Client: My target is a bacterial DUF1579 domain-containing protein: MHDFDFLEGGWTAHQRRLKVRGAASAEWDEFSSQLCSTQYLDGVTNVDEVVFPTKGWAGLTVRAFDIEKRQWSVYWISSRSGKMFPPVVGGFTGDRGEFYGEDEDDGRHVKVRYTWTKLGPDRARWEQAFSYDDRTWEINWTAEFSRAAPTSCVLGRPQLR

My starting nanobody, numbered sequentially along the chain, is: EVQLVESGGGLVQPGGSLRLSCAASGFPVSLVSMSWVRQAPGKGLEWIGRINAGGKTKYNPSLESLVTISRDNSKNTLYLQMNSLRAEDTATYYCARSIYDREDGHYTEFDYWGQGTTVTVSS

In silico complex, binder last:
Amino acid sequence: MHDFDFLEGGWTAHQRRLKVRGAASAEWDEFSSQLCSTQYLDGVTNVDEVVFPTKGWAGLTVRAFDIEKRQWSVYWISSRSGKMFPPVVGGFTGDRGEFYGEDEDDGRHVKVRYTWTKLGPDRARWEQAFSYDDRTWEINWTAEFSRAAPTSCVLGRPQLR
Amino acid sequence: EVQLVESGGGLVQPGGSLRLSCAASGFPVSLVSMSWVRQAPGKGLEWIGRINAGGKTKYNPSLESLVTISRDNSKNTLYLQMNSLRAEDTATYYCARSIYDREDGHYTEFDYWGQGTTVTVSS
């Protein structure tokens, strides 16, 4: 239930996304983000908003802890579609969190993996990987987080420059 | 290097059929969305249809009964079958690539185009 305590507050991140997924491509798009995370319900739930200023869009992540199953469900909503994506489910072992789910990528069924790595109070890493064959995994999105000043968040929202 | 090369154009009689090919290199056609687009003389671009990475097709409703898009992944080649051709189907035909953006549910603008192949429907 405290697995995401580290994420509370404001962050900036260096983002890397593959331009073409599933093709062993070496072409990455790189950009910055600002994120604000707030805990609710005594840590049973947390919500973040991430903004991508140079891209002109934002996303929202809702995380809920199932107390009985002792696991997290993680939901992503994109401002570009308003779609709530199928969840990934998992938890942490020490400083590493792994979350798995299923989705579709341009008509292909995929297994989805999110990986969080806690790197101290002011650093964290997030990765997204897909598997199209349930055997091999391709990382297609990474974020390297650095803690931001408290003023970067107002009422839980990123302050755009 | 990404390349798209269309072929199979030419002169065809009204009512005839024609299959165009688009040979791709530098990427597997099975991993992206591929479209056919045409431009009649003096007209704008007209989207014909798309085959997505999963193999599902979608067509311009006005052309759906006349065209079929397919691909042969082993030859890395996209095809356009056209039937019951009419004079108004005279155009330059292009294949083009786009990438699906999961976050917004849209395809990118076409990032690579072929040189085109010309189809002339005339008696």

Consultant: All structures and outcomes here come from computation, not from measurement.

Client: Binder Asn52, in CDR2, rests against target Asp106. Is Asn52Glu worth synthesizing for tighter binding?

Consultant: Likely yes: predicted binding improves, making this the incumbent, the best design so far. Glu52 still meets target Asp106 despite their like charges, so the gain may arise elsewhere, perhaps from binder Tyr112's new hydrogen bond to target Glu27.

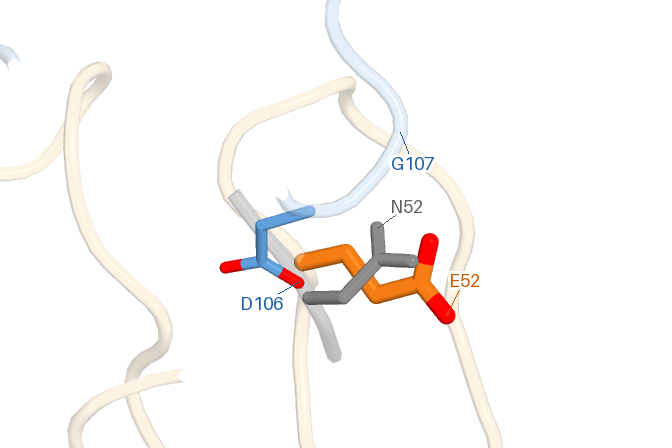
Asn52Glu, with the old side chain gray, the new one orange, and target Asp106 and Gly107 blue. These views use one predicted model apiece and draw its polar contacts as dashes; the text follows the consensus of the predictions, so the two can differ.

Client: Binder Leu31 touches target Gly22, Ala23 and Arg108, Glu52 adjoins target Asp106, and Asp104 salt-bridges target Arg80. Do Leu31Ala, Glu52Asn and Asp104Glu together match, exceed or fall short of the incumbent?

Consultant: They exceed its predicted binding, and all three carry forward. Ala31 touches target Ala23, while Glu104 keeps the salt bridge and adds packing and a hydrogen bond with target Trp57. That longer reach and relief of repulsion at 52 may both help.

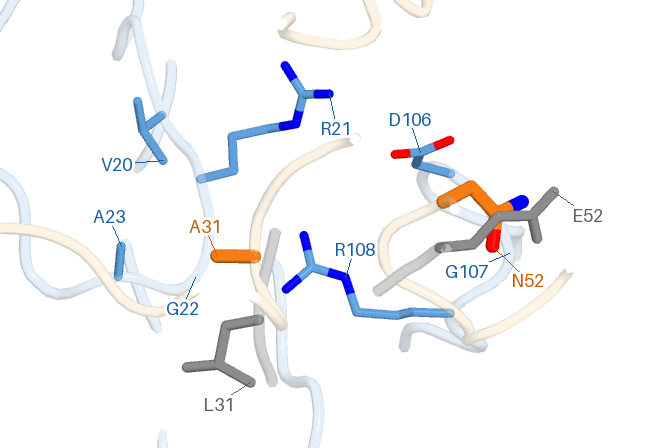
Leu31Ala and Glu52Asn near target Ala23, Asp106 and Arg108.

Client: Binder Ala53 hydrogen-bonds to target Asp106, Arg102 pairs with target Asp103 beside Phe85 and Phe130, and Glu104 holds target Trp57 and Arg80. Which way does affinity move with Ala53Glu, Arg102Ile and Glu104Tyr?

Consultant: Sharply downward, in the prediction. No reliable binding arrangement emerges, so the new contacts are unknown. Removing two salt bridges while placing an acid near target Asp106 is a plausible cause.

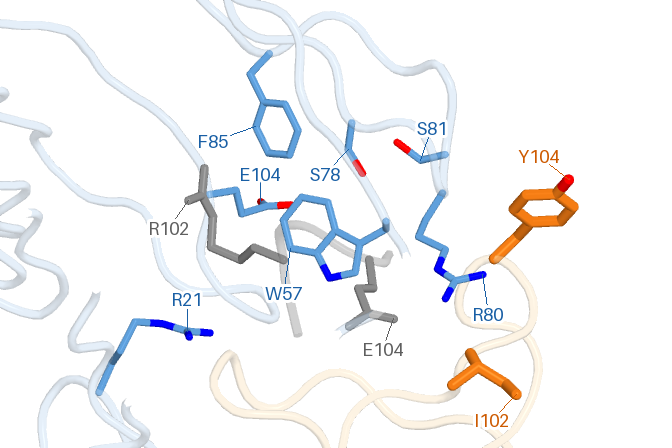
Arg102Ile and Glu104Tyr overlaid on the incumbent's pose, near target Trp57, Arg80 and Phe85.

Client: Binder Gly54 shares a backbone hydrogen bond with target Asp106. Is binding worse or better with Gly54Glu?

Consultant: Worse, as modelled. Glu54 keeps that bond and touches target Gly107, but binder Ala53 loses its backbone-to-backbone bond with target Asp106. This turn may need glycine's flexibility.

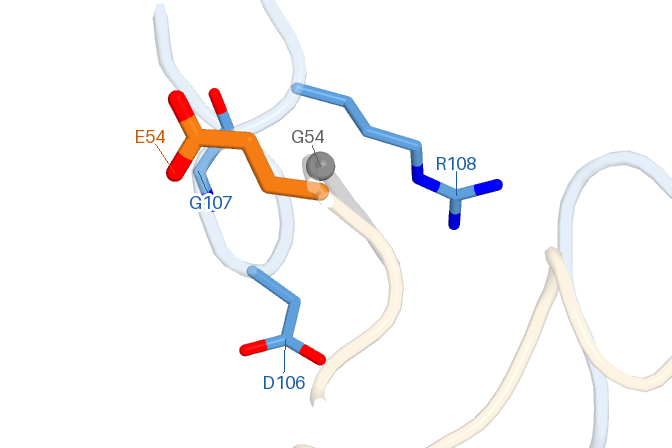
Gly54Glu beside target Asp106, Gly107 and Arg108.

Client: Binder Ser33, in CDR1, grazes target Asp106. Is Ser33Asn worth making?

Consultant: Probably not; predicted binding is about the same, and serine stays. Asn33 makes equally marginal contact, apparently adding nothing.

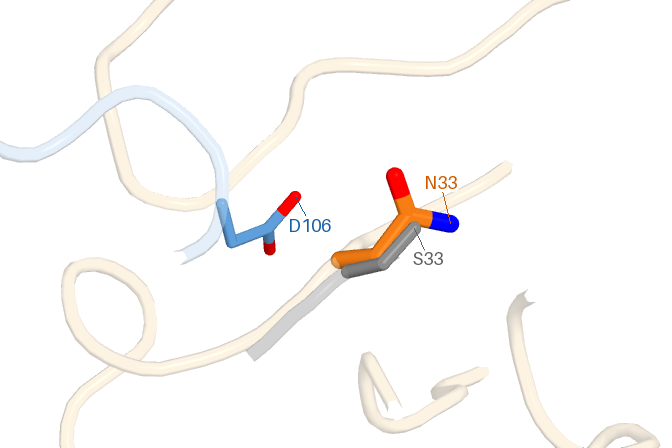
Ser33Asn beside target Asp106.

Client: Binder Ala31 touches target Ala23, while Tyr100 lies against target Asp106 and bonds through its backbone to target Arg21. How does Ala31Gln with Tyr100Asn compare with the incumbent?

Consultant: Its predicted binding falls far short. The pose shifts: Gln31 only brushes target Val20, and Asn100 engages target Lys19 through Arg21 instead of Asp106. Losing the ring may unseat CDR3, though neither swap is isolated.

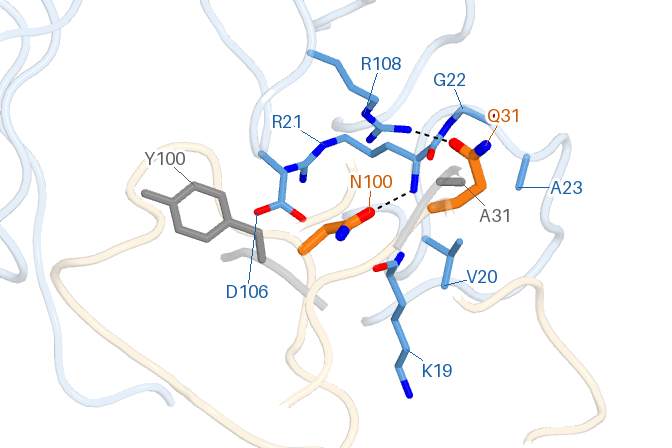
Tyr100Asn and Ala31Gln with target Lys19 through Ala23 and Asp106.

Client: Binder Ile99, in CDR3, leans on target Val20. Where does affinity go with Ile99Gln?

Consultant: Essentially nowhere, by prediction, so isoleucine stays. Gln99 makes the same contact, suggesting it does not require a strictly hydrophobic residue.

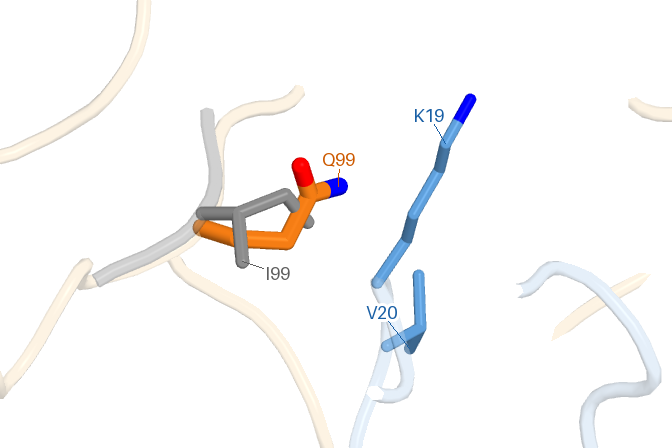
Ile99Gln beside target Lys19 and Val20.

Client: Binder Pro28, in CDR1, sits against target Ala23. Is Pro28Leu better or worse?

Consultant: Predicted binding is worse. Leu28 still meets target Ala23, so contacts do not explain it; proline's rigidity may support the loop.

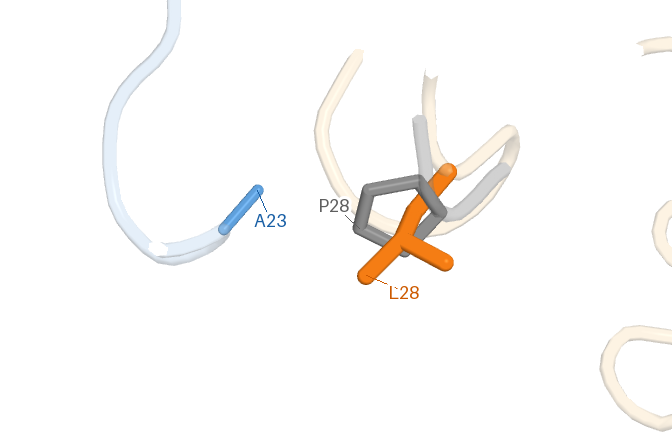
Pro28Leu beside target Ala23.

Client: Returning to binder Ser33 and its faint contact with target Asp106, does Ser33Tyr merit synthesis?

Consultant: No, it is expected to bind worse. Tyr33 hardly engages the target, and binder Tyr100 and Arg102 lose contacts with target Arg21. Since asparagine is tolerated, the larger ring may be disturbing CDR3.

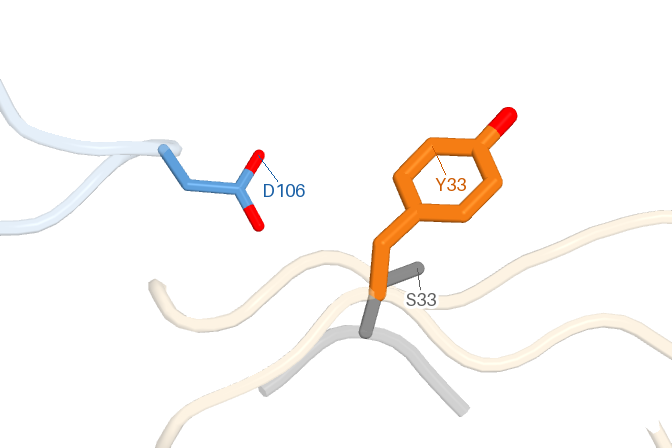
Ser33Tyr beside target Asp106.

Client: Binder Ser30 skims target Arg108, Gly54 bonds to target Asp106, and Ile99 touches target Val20. How do Ser30Tyr, Gly54Thr and Ile99Gln together compare?

Consultant: They fall short of the incumbent's computed binding. Tyr30 and Gln99 make only glancing contacts. Thr54 meets target Gly107 and Arg108, but it and binder Ala53 lose their bonds to target Asp106. Replacing glycine is again a suspect.

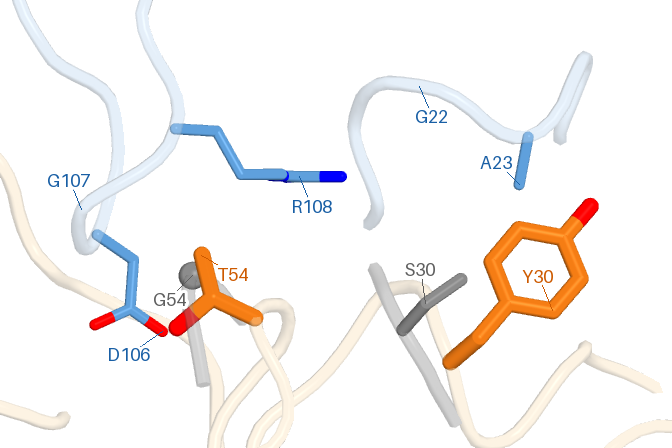
Gly54Thr and Ser30Tyr with target Gly22, Ala23 and Asp106 through Arg108.

Client: Binder Ile99 contacts target Val20, Tyr100 target Arg21 and Asp106, and Glu104 target Trp57 and Arg80. Which way do Ile99Tyr, Tyr100Leu and Glu104Ile move affinity?

Consultant: Downward, as computed. Tyr99 reaches target Lys19 and Asp29, but Leu100 and Ile104 merely rest on target Asp106 and Arg80, respectively. The lost hydrogen bonds and salt bridge probably outweigh the gains.

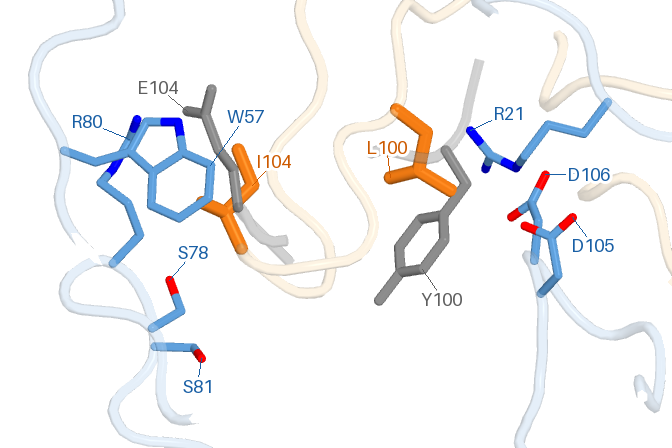
Glu104Ile and Tyr100Leu near target Arg21, Trp57, Arg80 and Asp106.

Client: Binder Asp101 and Glu103 both salt-bridge target Arg17, and Glu103 also touches target Trp57 and Trp141. Is binding worse or better with Asp101Tyr and Glu103Ala?

Consultant: Better, by prediction, and this variant becomes the incumbent. Tyr101 lies along target Arg17 and Lys19. Ala103 nestles against target Trp76 and Trp141, with a backbone hydrogen bond to Trp76. Burying an acid among aromatic rings is costly, so alanine may suit this spot, although the credit cannot be divided between the swaps.

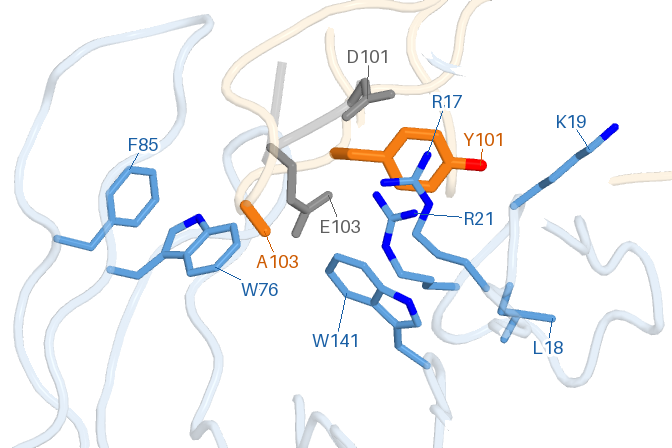
Glu103Ala and Asp101Tyr with target Arg17, Lys19, Trp76 and Trp141.

Client: Binder Gly26 has no lasting contact, Tyr100 meets target Arg21 and Asp106, and Tyr101 target Arg17 and Lys19. Is a variant with Gly26Gln, Tyr100Glu and Tyr101Asp worth synthesizing?

Consultant: No, predicted binding is far worse. Gln26 stays unengaged, and Asp101 salt-bridges target Arg17 and Arg80. Glu100, however, sits near target Asp105 and Asp106, so repulsion likely compounds the loss of two rings.

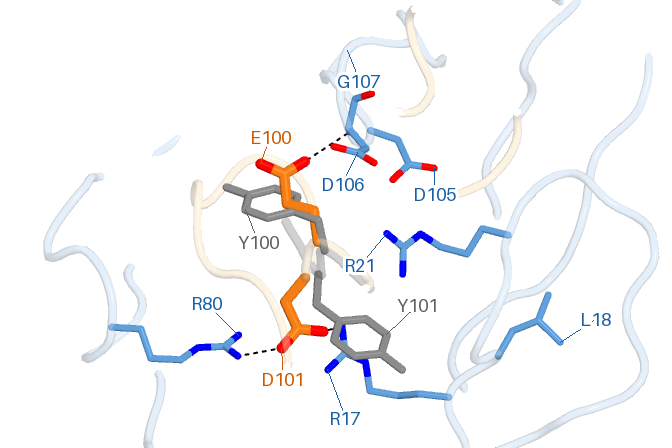
Tyr100Glu and Tyr101Asp near target Arg17, Arg80, Asp105 and Asp106.

Client: Binder Ser30 only just reaches target Arg108. How does Ser30Glu stand against the incumbent?

Consultant: It roughly retains the modelled binding and is not adopted. Glu30 seems too peripheral to pair with that arginine.

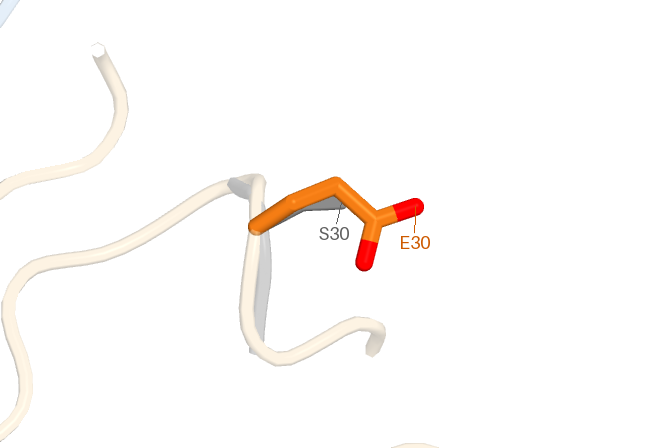
Ser30Glu, with no target residue near enough to draw.

Client: Binder Glu104 salt-bridges target Arg17 and Arg80 and touches target Trp57, while binder His106 rests on that same Arg80. Where do Glu104Leu and His106Asp take affinity?

Consultant: Predicted affinity stays about level, and the incumbent stands. Leu104 contacts target Trp57 and Arg80, and the binder's new Asp106 salt-bridges the latter, possibly compensating for the lost acid.

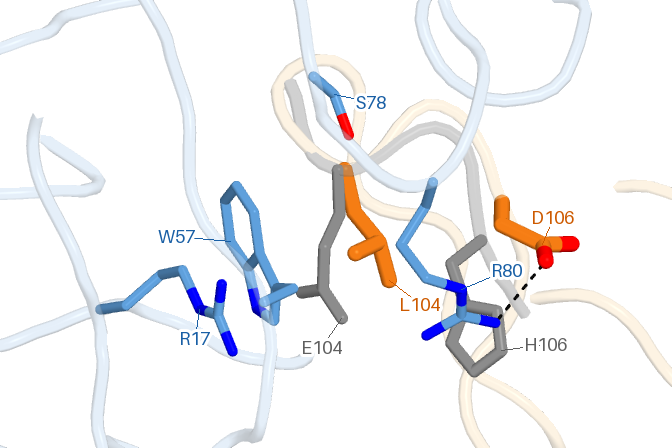
Glu104Leu and His106Asp with target Arg17, Trp57, Ser78 and Arg80.

Client: Binder Gly26 is unengaged, Ala31's backbone bonds to target Arg108, and Ala103 touches target Trp76 and Trp141. Is binding better or worse with Gly26Lys, Ala31Trp and Ala103Val?

Consultant: Worse, in the model. Lys26 finds no steady partner, Trp31 spreads over target Gly22, Ala23, Arg108 and Tyr132, and Val103 keeps both tryptophan contacts. Binder Ser33 loses its backbone bond to target Asp106, so the added bulk may displace neighbors.

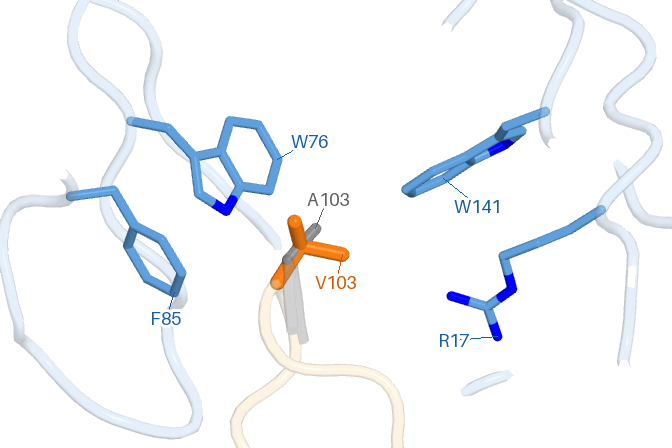
Ala103Val near target Trp76, Phe85 and Trp141.

Client: Binder Asn52 touches target Asp106, and Tyr101 target Arg17 and Lys19. Is Asn52Gln with Tyr101His worth making?

Consultant: Probably not; computed binding looks unchanged. Gln52 keeps its contact, while His101 lies against target Arg17 and hydrogen-bonds to target Arg21. Another amide and another ring apparently do similar jobs.

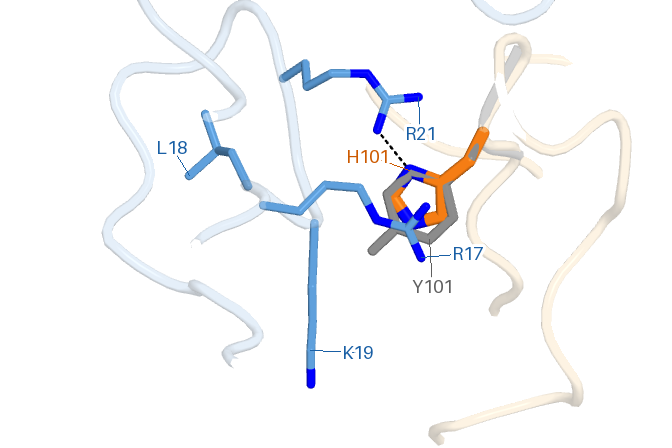
Tyr101His beside target Arg17, Lys19 and Arg21.

Client: Which design comes out best overall?

Consultant: The incumbent, carrying Leu31Ala, Asp101Tyr, Glu103Ala and Asp104Glu. Its interface is confidently modelled, and its predicted binding is far better than the starting design's: EVQLVESGGGLVQPGGSLRLSCAASGFPVSAVSMSWVRQAPGKGLEWIGRINAGGKTKYNPSLESLVTISRDNSKNTLYLQMNSLRAEDTATYYCARSIYYRAEGHYTEFDYWGQGTTVTVSS

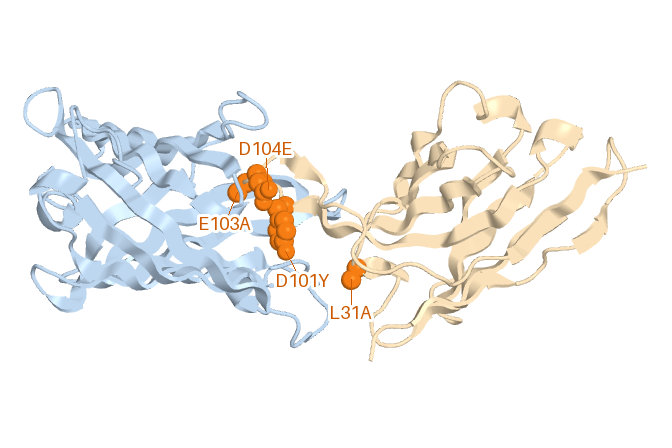
The final complex, with the target pale blue, the binder pale orange and the changed side chains as orange spheres.

Client: What does this target want from a binder?

Consultant: The predictions favor surrounding target Asp106 with binder Ser33, an amide at 52, the backbones of Ala53 and Gly54, and tyrosines at 100 and 107. They also favor proline at 28 and a small residue at 31.

In CDR3, they favor a ring at 101 against target Arg17, arginine at 102 pairing with target Asp103, alanine at 103 against target Trp76 and Trp141, and an acid at 104 or 106 near target Arg80. Several of these preferences rest on combined swaps, so they remain inferences.

They disfavor replacing binder Gly54 or Tyr100, especially with an acid at 100, and adding large rings at 31 or 33. More salt bridges alone do not ensure better predicted binding.